Biochemist: The target is a SnoaL-like polyketide cyclase.

Its sequence is: MTIGEFARAWALAWNSHDSRQVLSLMTDDIVYSDDYAPSVMYGHADVETWLKALWTAFPDLEFEILGAYGPPDGSIGALRWRARATHQGEFAGVPATGRTVDVVGADFHQYRDGRMCQVRGIYDHLTLMRQLDI

The starting minibinder is: LTEEQRDLLRRFARGEGPSEIFARLVHRKAERLIRKVDAGTASPRERRKLQKVLRILANQKRAWDAAQ

Predicted structure:
Amino acid sequence: MTIGEFARAWALAWNSHDSRQVLSLMTDDIVYSDDYAPSVMYGHADVETWLKALWTAFPDLEFEILGAYGPPDGSIGALRWRARATHQGEFAGVPATGRTVDVVGADFHQYRDGRMCQVRGIYDHLTLMRQLDI
Amino acid sequence: LTEEQRDLLRRFARGEGPSEIFARLVHRKAERLIRKVDAGTASPRERRKLQKVLRILANQKRAWDAAQ
């Protein structure tokens, strides 16, 4: 699977709002860190809890892939994305604002057997803070 | 600032709270607003923003505590 094919599968899974779809792209021993998660997550159970919380806060969350980059050996990858949503629940301590979120960010991945074994998600924080009036 | 709010900020400074980038940015925003309040230069809007930001920090701390 090329990085482009993976990026499309990644976006389809996230946009399905079905945690099983997203978790199917991850190894059992996934290590997931995100700028908005309060701690590093280990394994499918931790990640599932966070995915459900995220979709509760942003029920219409949708990702668009802006770019996908990785070496031919498929060991690592970077996905550049745009996230659009309506802020409808508590997120990172911020109570629901009803405001529109439209930010860019990136995911950095390590892969094992075509699945993510490590994830680091980063965001355009200044834009997000402005959109949420922080 | 209430004593509860001071304690919250001291706990963050000691690493007794979330340390991811967004949490640090919110904490930094609180510090900037507090400096304006202490200097007597904060507008009414900035004073309201400070209370909003302090509430966000409290929510983040609560969630962090529950996850430990």

Structural biologist: All structures and outcomes here are computed rather than measured, with each replacement judged by how a structure prediction model scores the interface.

Biochemist: The starting binder is our first reference. What happens with F22Y?

Structural biologist: F22, in the binder's second helix, lies against target residues Y36, A92, V94, M129 and I134. Tyrosine is predicted to impair binding severely. The variant cannot be placed reliably, but the added hydroxyl is probably costly to bury in this largely nonpolar pocket.

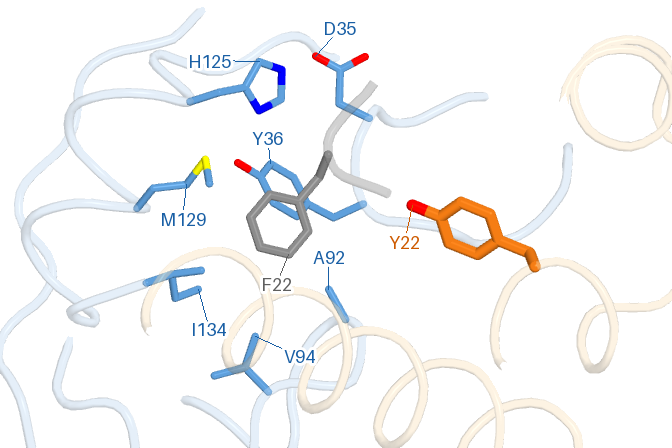
F22Y is overlaid on the earlier design's pose near target Y36, V94 and M129, with the old side chain gray, the new one orange and target residues blue. Each close-up shows one of several predicted models, with close polar atoms joined by dashes; the text counts only contacts that most of the models share.

Biochemist: What about I21T/R55Q?

Structural biologist: I21, in helix 2, touches target D35 and H125, while R55, in helix 3, grazes target P95. This design is superior by the score and becomes the reference. T21 keeps the H125 contact, and Q55 has no consistent partner. A small polar residue may suit the edge of acidic D35, though neither replacement can be credited alone.

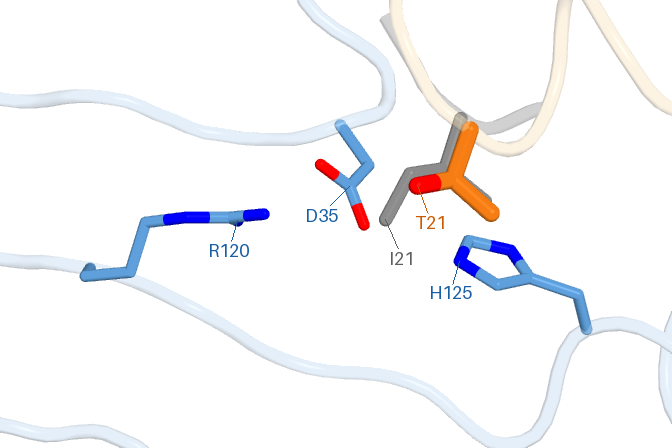
I21T is shown with target D35, R120 and H125.

Biochemist: With those carried forward, how does L25A fare?

Structural biologist: L25 extends from helix 2 to the target's helical residues H125 and M129. Alanine gives a predicted loss. It only brushes M129, and although binder K52 now meets target I134, that apparently cannot make up for the missing leucine surface.

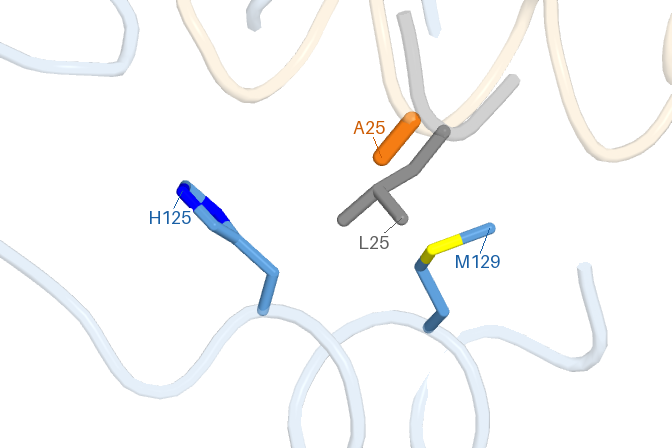
L25A appears beside target H125 and M129.

Biochemist: And F22I/K49H?

Structural biologist: F22 fills the nonpolar pocket, while K49, in helix 3, forms a salt bridge with target D133 and touches target I134. The pair is far inferior by the score. No dependable binding arrangement emerges. Branched isoleucine may be a poor substitute for a flat ring, but the lysine's removal could also contribute.

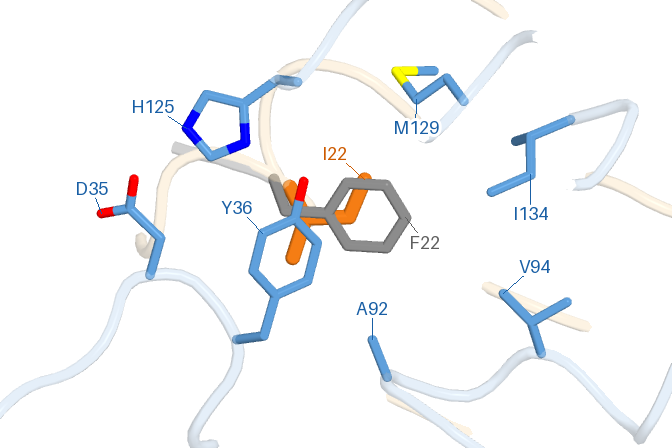
F22I is shown among target Y36, A92, V94, M129 and I134.

Biochemist: What does T21L/L25Y do?

Structural biologist: Both old residues rest on target H125, and L25 also reaches target M129. Together the replacements are predicted to impair binding. L21 touches target D35 and H125, while Y25 keeps M129 but loses H125. Binder K49 gains a hydrogen bond to the backbone of target D133. The tyrosine may fit poorly, although its effect cannot be separated from that of L21.

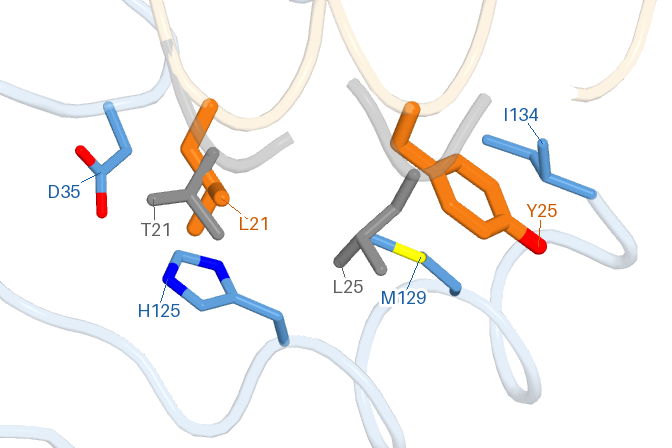
T21L and L25Y are drawn with target D35, H125, M129 and I134.

Biochemist: How about F22V/K49M?

Structural biologist: These again replace the ring in the pocket and the lysine paired with target D133. The predicted loss is large, and the binder's placement is uncertain. Valine is probably too small to span the pocket, and methionine cannot form a salt bridge, so either could matter.

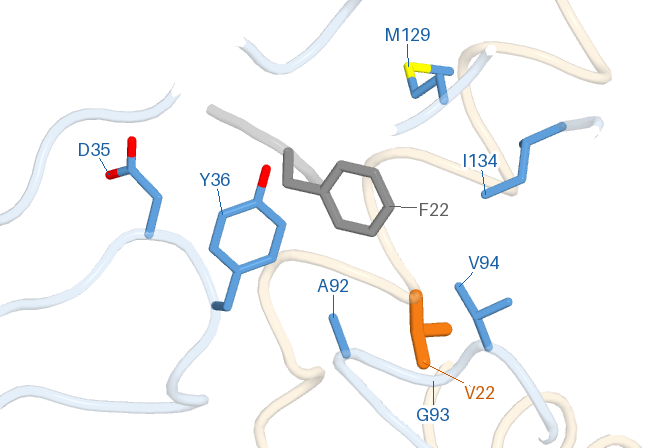
F22V is overlaid on the earlier design's pose, with target Y36, A92, V94, M129 and I134.

Biochemist: And F22L/K52H?

Structural biologist: Here the F22 replacement comes with one at K52, a helix 3 residue that only skims target D133 in the reference. The design is far inferior by the score, with no trustworthy model of the complex. Since K52 touches so little, I suspect that leucine, though hydrophobic, cannot reproduce the ring's fit, but the pair does not isolate that.

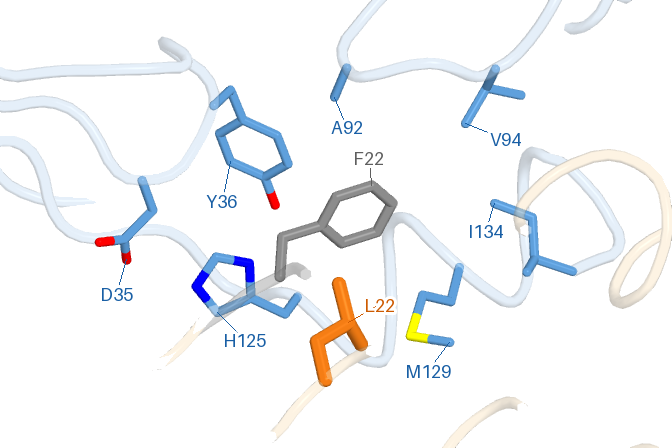
F22L is superimposed on the earlier design's pose beside target Y36, V94, M129 and I134.

Biochemist: What comes of A63R?

Structural biologist: A63, late in helix 3, lightly touches target P38. The score is essentially unchanged, so the reference keeps alanine. Arginine reaches target Y36, P38, E90, A92 and G93, but only glancingly. A flexible chain sweeping over these loops probably adds little, even with a glutamate nearby.

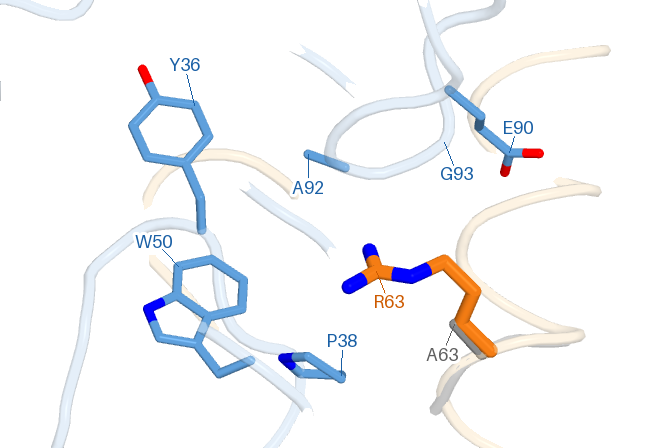
A63R is shown with target Y36, P38, E90, A92 and G93.

Biochemist: What about E20N?

Structural biologist: E20 sits in the loop before helix 2, in faint contact with target D34, D35, A37, P38 and S39. Asparagine brings a large predicted gain, making this the new reference. N20 settles against D35 and hydrogen bonds to the backbone of A37. Removing a negative charge beside the aspartates likely relieves repulsion, while the shorter amide can both donate and accept hydrogen bonds.

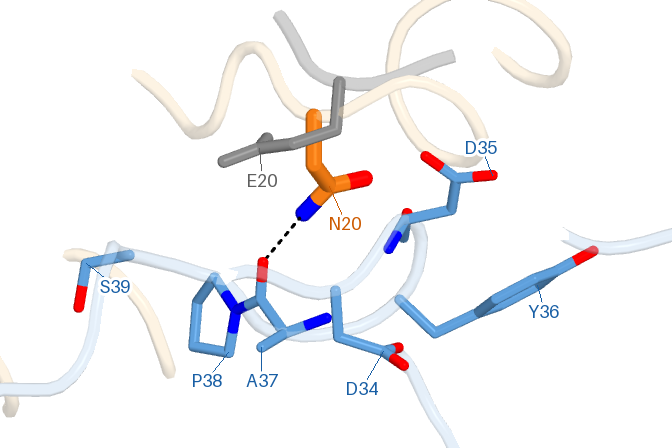
E20N appears alongside the target stretch from D34 to S39.

Biochemist: With N20 in place, how does F22H/R45G compare?

Structural biologist: Besides filling its pocket, F22 makes a main-chain hydrogen bond with the backbone of target D35. Binder R45, in helix 3, has a salt bridge to target D133. This design is inferior by the score. H22 touches target Y36 and A92 and hydrogen bonds to the A92 backbone, but loses target V94, M129 and I134. G45 makes no lasting contact, while binder A63 now rests on target P38. Lost nonpolar packing, the lost salt bridge or glycine's weak helix preference could each contribute.

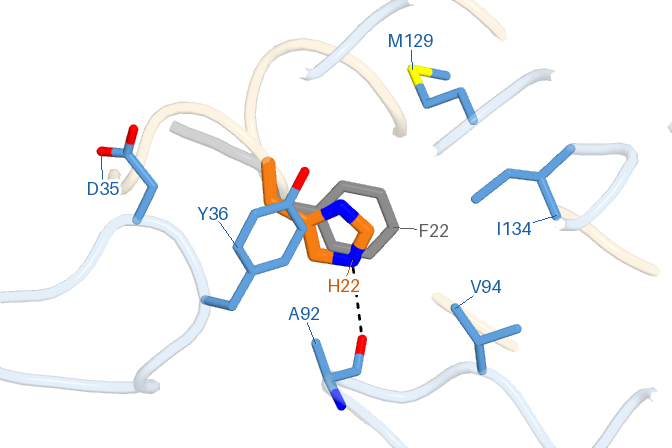
F22H is drawn with target D35, Y36, A92, V94, M129 and I134.

Biochemist: What happens with L25W?

Structural biologist: The leucine still spans target H125 and M129. Tryptophan is predicted to impair binding. It keeps M129 and reaches target I134 but gives up H125. Alanine and tyrosine also lost H125, suggesting that a shape covering it together with M129 matters more than bulk.

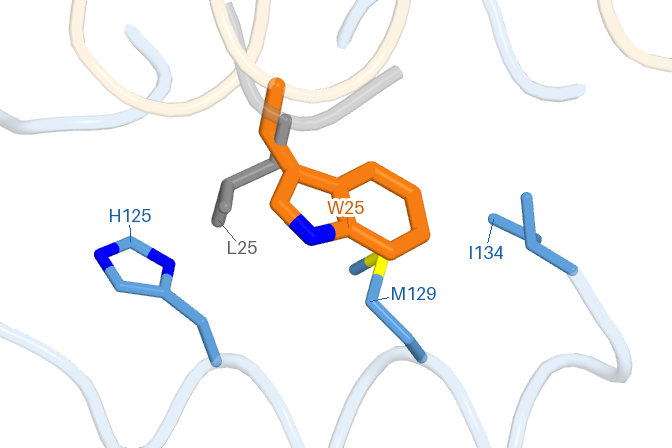
L25W is shown near target H125, M129 and I134.

Biochemist: And I56K?

Structural biologist: I56, in helix 3, sits against the target's loop residues G93, V94 and I134. Lysine causes a large predicted loss. The complex is too uncertain to read contacts from, but a plausible cause is the cost of burying a charge against a nonpolar patch.

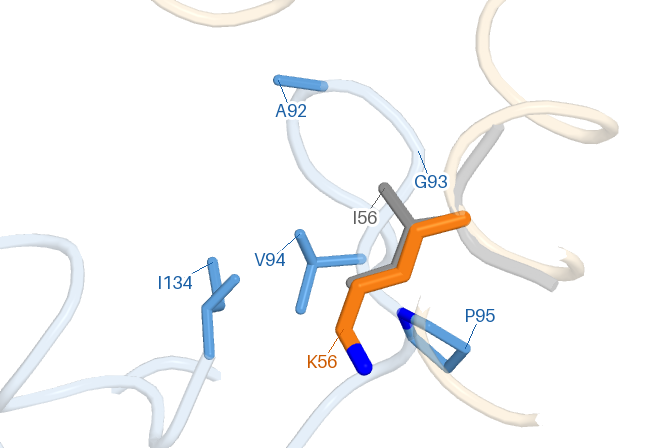
I56K appears with target A92, G93, V94, P95 and I134.

Biochemist: How does T21V do?

Structural biologist: In this reference, T21 hydrogen bonds to target D35 and lies against both it and target H125. Valine scores about the same, and threonine stays. V21 preserves the packing without that hydrogen bond, so the small branched shape seems to matter more than the hydroxyl.

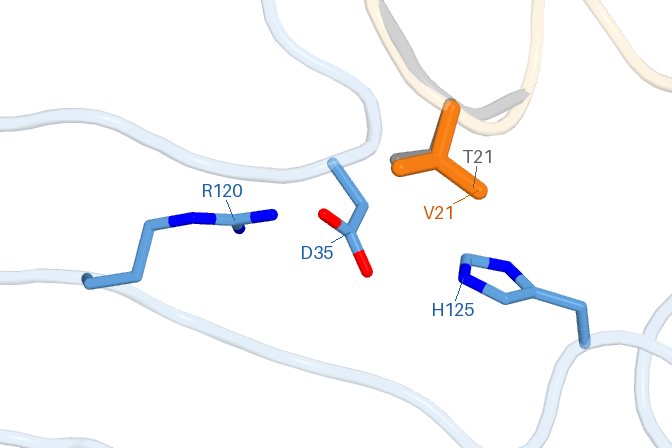
T21V is drawn beside target D35, R120 and H125.

Biochemist: What about I56F?

Structural biologist: This replaces the isoleucine on target G93, V94 and I134 with an aromatic ring. The design is far inferior by the score. Yet F56 keeps those partners and adds target P95, while binder K49 and Q68 gain hydrogen bonds to the target's D133 backbone and S39, respectively. The contacts do not explain the result, though the ring may be too bulky to sit comfortably.

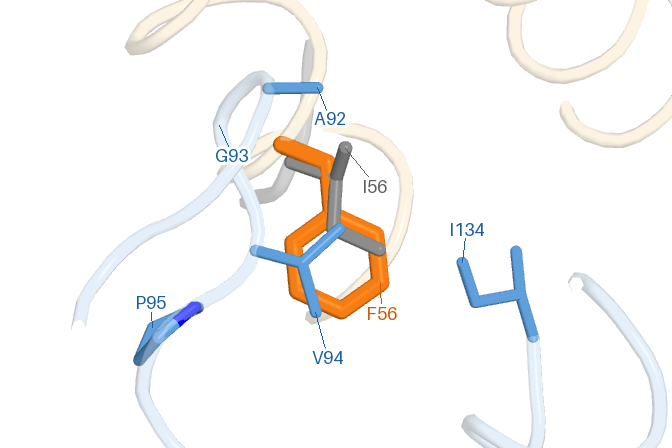
I56F is shown against target G93, V94, P95 and I134.

Biochemist: What does L25A do now that the reference carries N20?

Structural biologist: L25 has the same target partners as before, H125 and M129. Once more there is a predicted loss. Alanine rests on M129 but does not reach H125, which supports the idea that this position needs leucine's reach in either background.

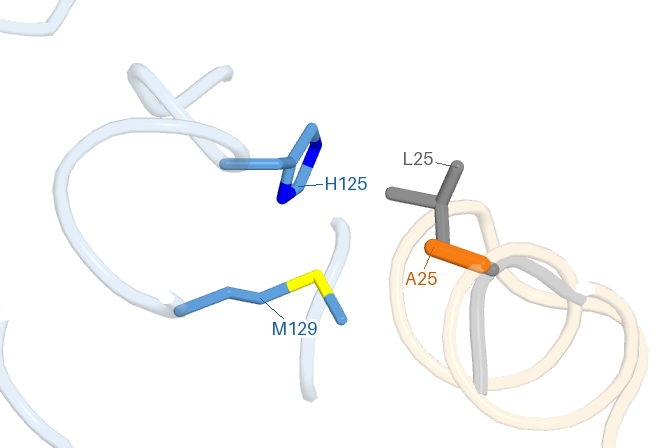
L25A is drawn with target H125 and M129.

Biochemist: And Q60I?

Structural biologist: Q60, in helix 3, hydrogen bonds to the backbone of target A92. Predicted binding hardly moves, and the reference stands. I60 just grazes target A92 and G93, and binder I56 loses its G93 contact. Binder N20 also shifts, moving its hydrogen bond from the backbone of target A37 to that of D35, and its packing from D35 to target A37 and P38. The glutamine's bond appears dispensable, perhaps because water can take its place.

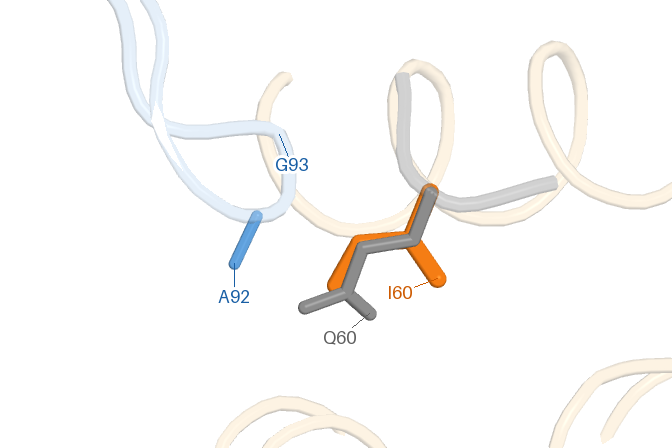
Q60I appears next to target A92 and G93.

Biochemist: What is the effect of K49E?

Structural biologist: It reverses the charge of the lysine that pairs with target D133 and touches target I134. The design is about level with the reference and is not carried forward. E49 has no persistent contact, while binder W64 meets target P38 and binder Q68 hydrogen bonds to target S39. Those contacts may compensate, or the salt bridge may be worth little. This also points to F22 as the likelier source of the losses when both positions changed.

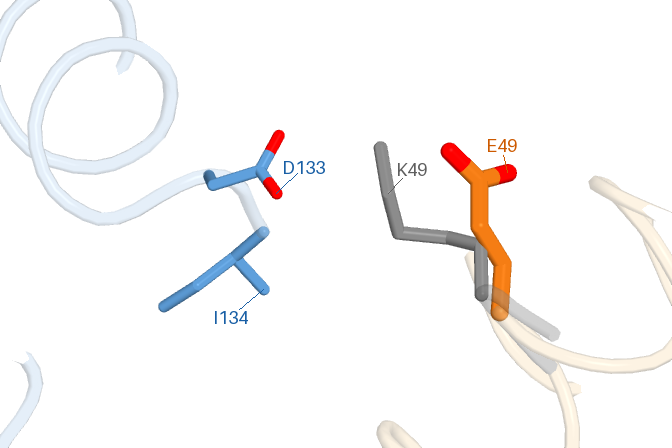
K49E is shown with target D133 and I134.

Biochemist: How about P18S/T21A?

Structural biologist: P18, in the binder's loop, brushes target P38, while T21 touches target H125 and hydrogen bonds to target D35. The pair is predicted to impair binding. S18 still brushes P38, but A21 retains only packing against D35. Since valine managed without the hydrogen bond, losing H125 or the proline's rigidity is the more plausible cause.

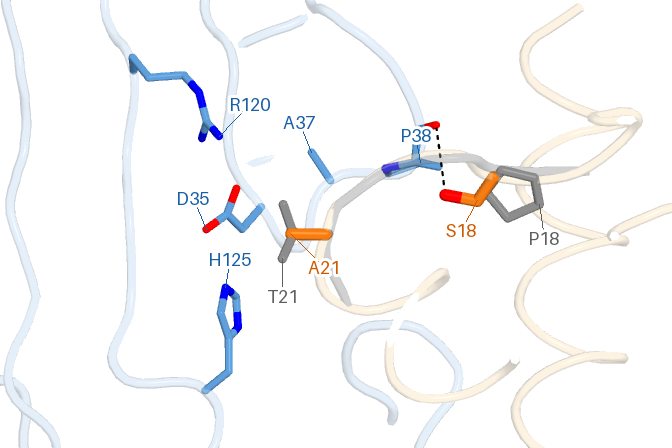
P18S and T21A are drawn with target D35, A37, P38 and H125.

Biochemist: And I34A?

Structural biologist: Binder I34, in helix 2, has no regular contact with the target. Alanine is predicted to improve binding and joins the reference. It makes no steady contact either. Binder N20 now hydrogen bonds to the backbone of target D35 instead of A37, and its packing moves from D35 to target A37 and P38. Binder R45 loses its salt bridge to target D133. The same N20 shift came with Q60I without a gain, so the contacts leave this unexplained, though the binder's helices may settle differently.

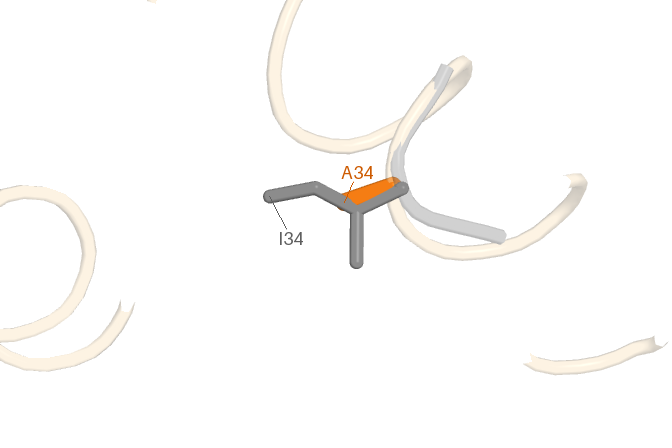
I34A is shown with no target residue close enough to be drawn.

Biochemist: Which design is best overall?

Structural biologist: That one, carrying E20N/I21T/I34A/R55Q. It is far superior to the start by the score, and its interface is predicted with confidence.

Its sequence is: LTEEQRDLLRRFARGEGPSNTFARLVHRKAERLARKVDAGTASPRERRKLQKVLQILANQKRAWDAAQ

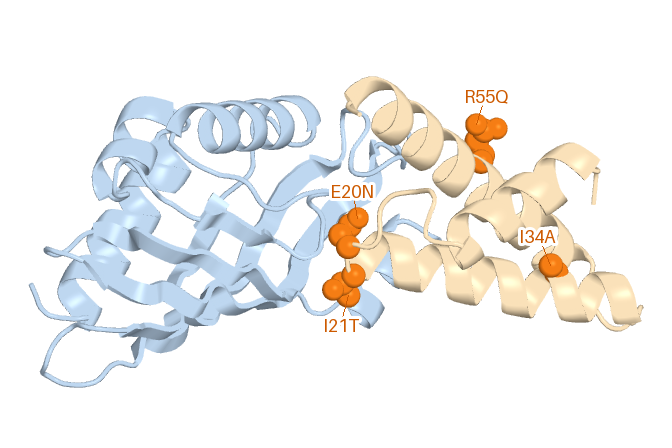
The whole final complex has the target in pale blue, the binder in pale orange and the side chains that differ from the start as orange spheres.

Biochemist: So what does this target want from a binder?

Structural biologist: The predictions favor a closely fitted nonpolar center. Binder F22 occupies the pocket of target Y36, A92, V94, M129 and I134, binder I56 covers target G93, V94 and I134, and binder L25 spans target H125 and M129. Every design that alters one of these is inferior by the score. Avoid even an added hydroxyl at 22, lysine or an aromatic ring at 56, and much smaller or larger residues at 25.

Beside the target's loop from D35 to P38, the predictions favor neutral asparagine over glutamate at binder position 20, and a small branched residue, threonine or valine, at 21. Away from the interface, they prefer alanine to isoleucine at binder position 34. The rim is more forgiving: binder positions 49, 60 and 63 each accept a very different side chain with little change in predicted binding. What appears to count most is keeping the center's shape and keeping negative charge away from the target's D34 and D35.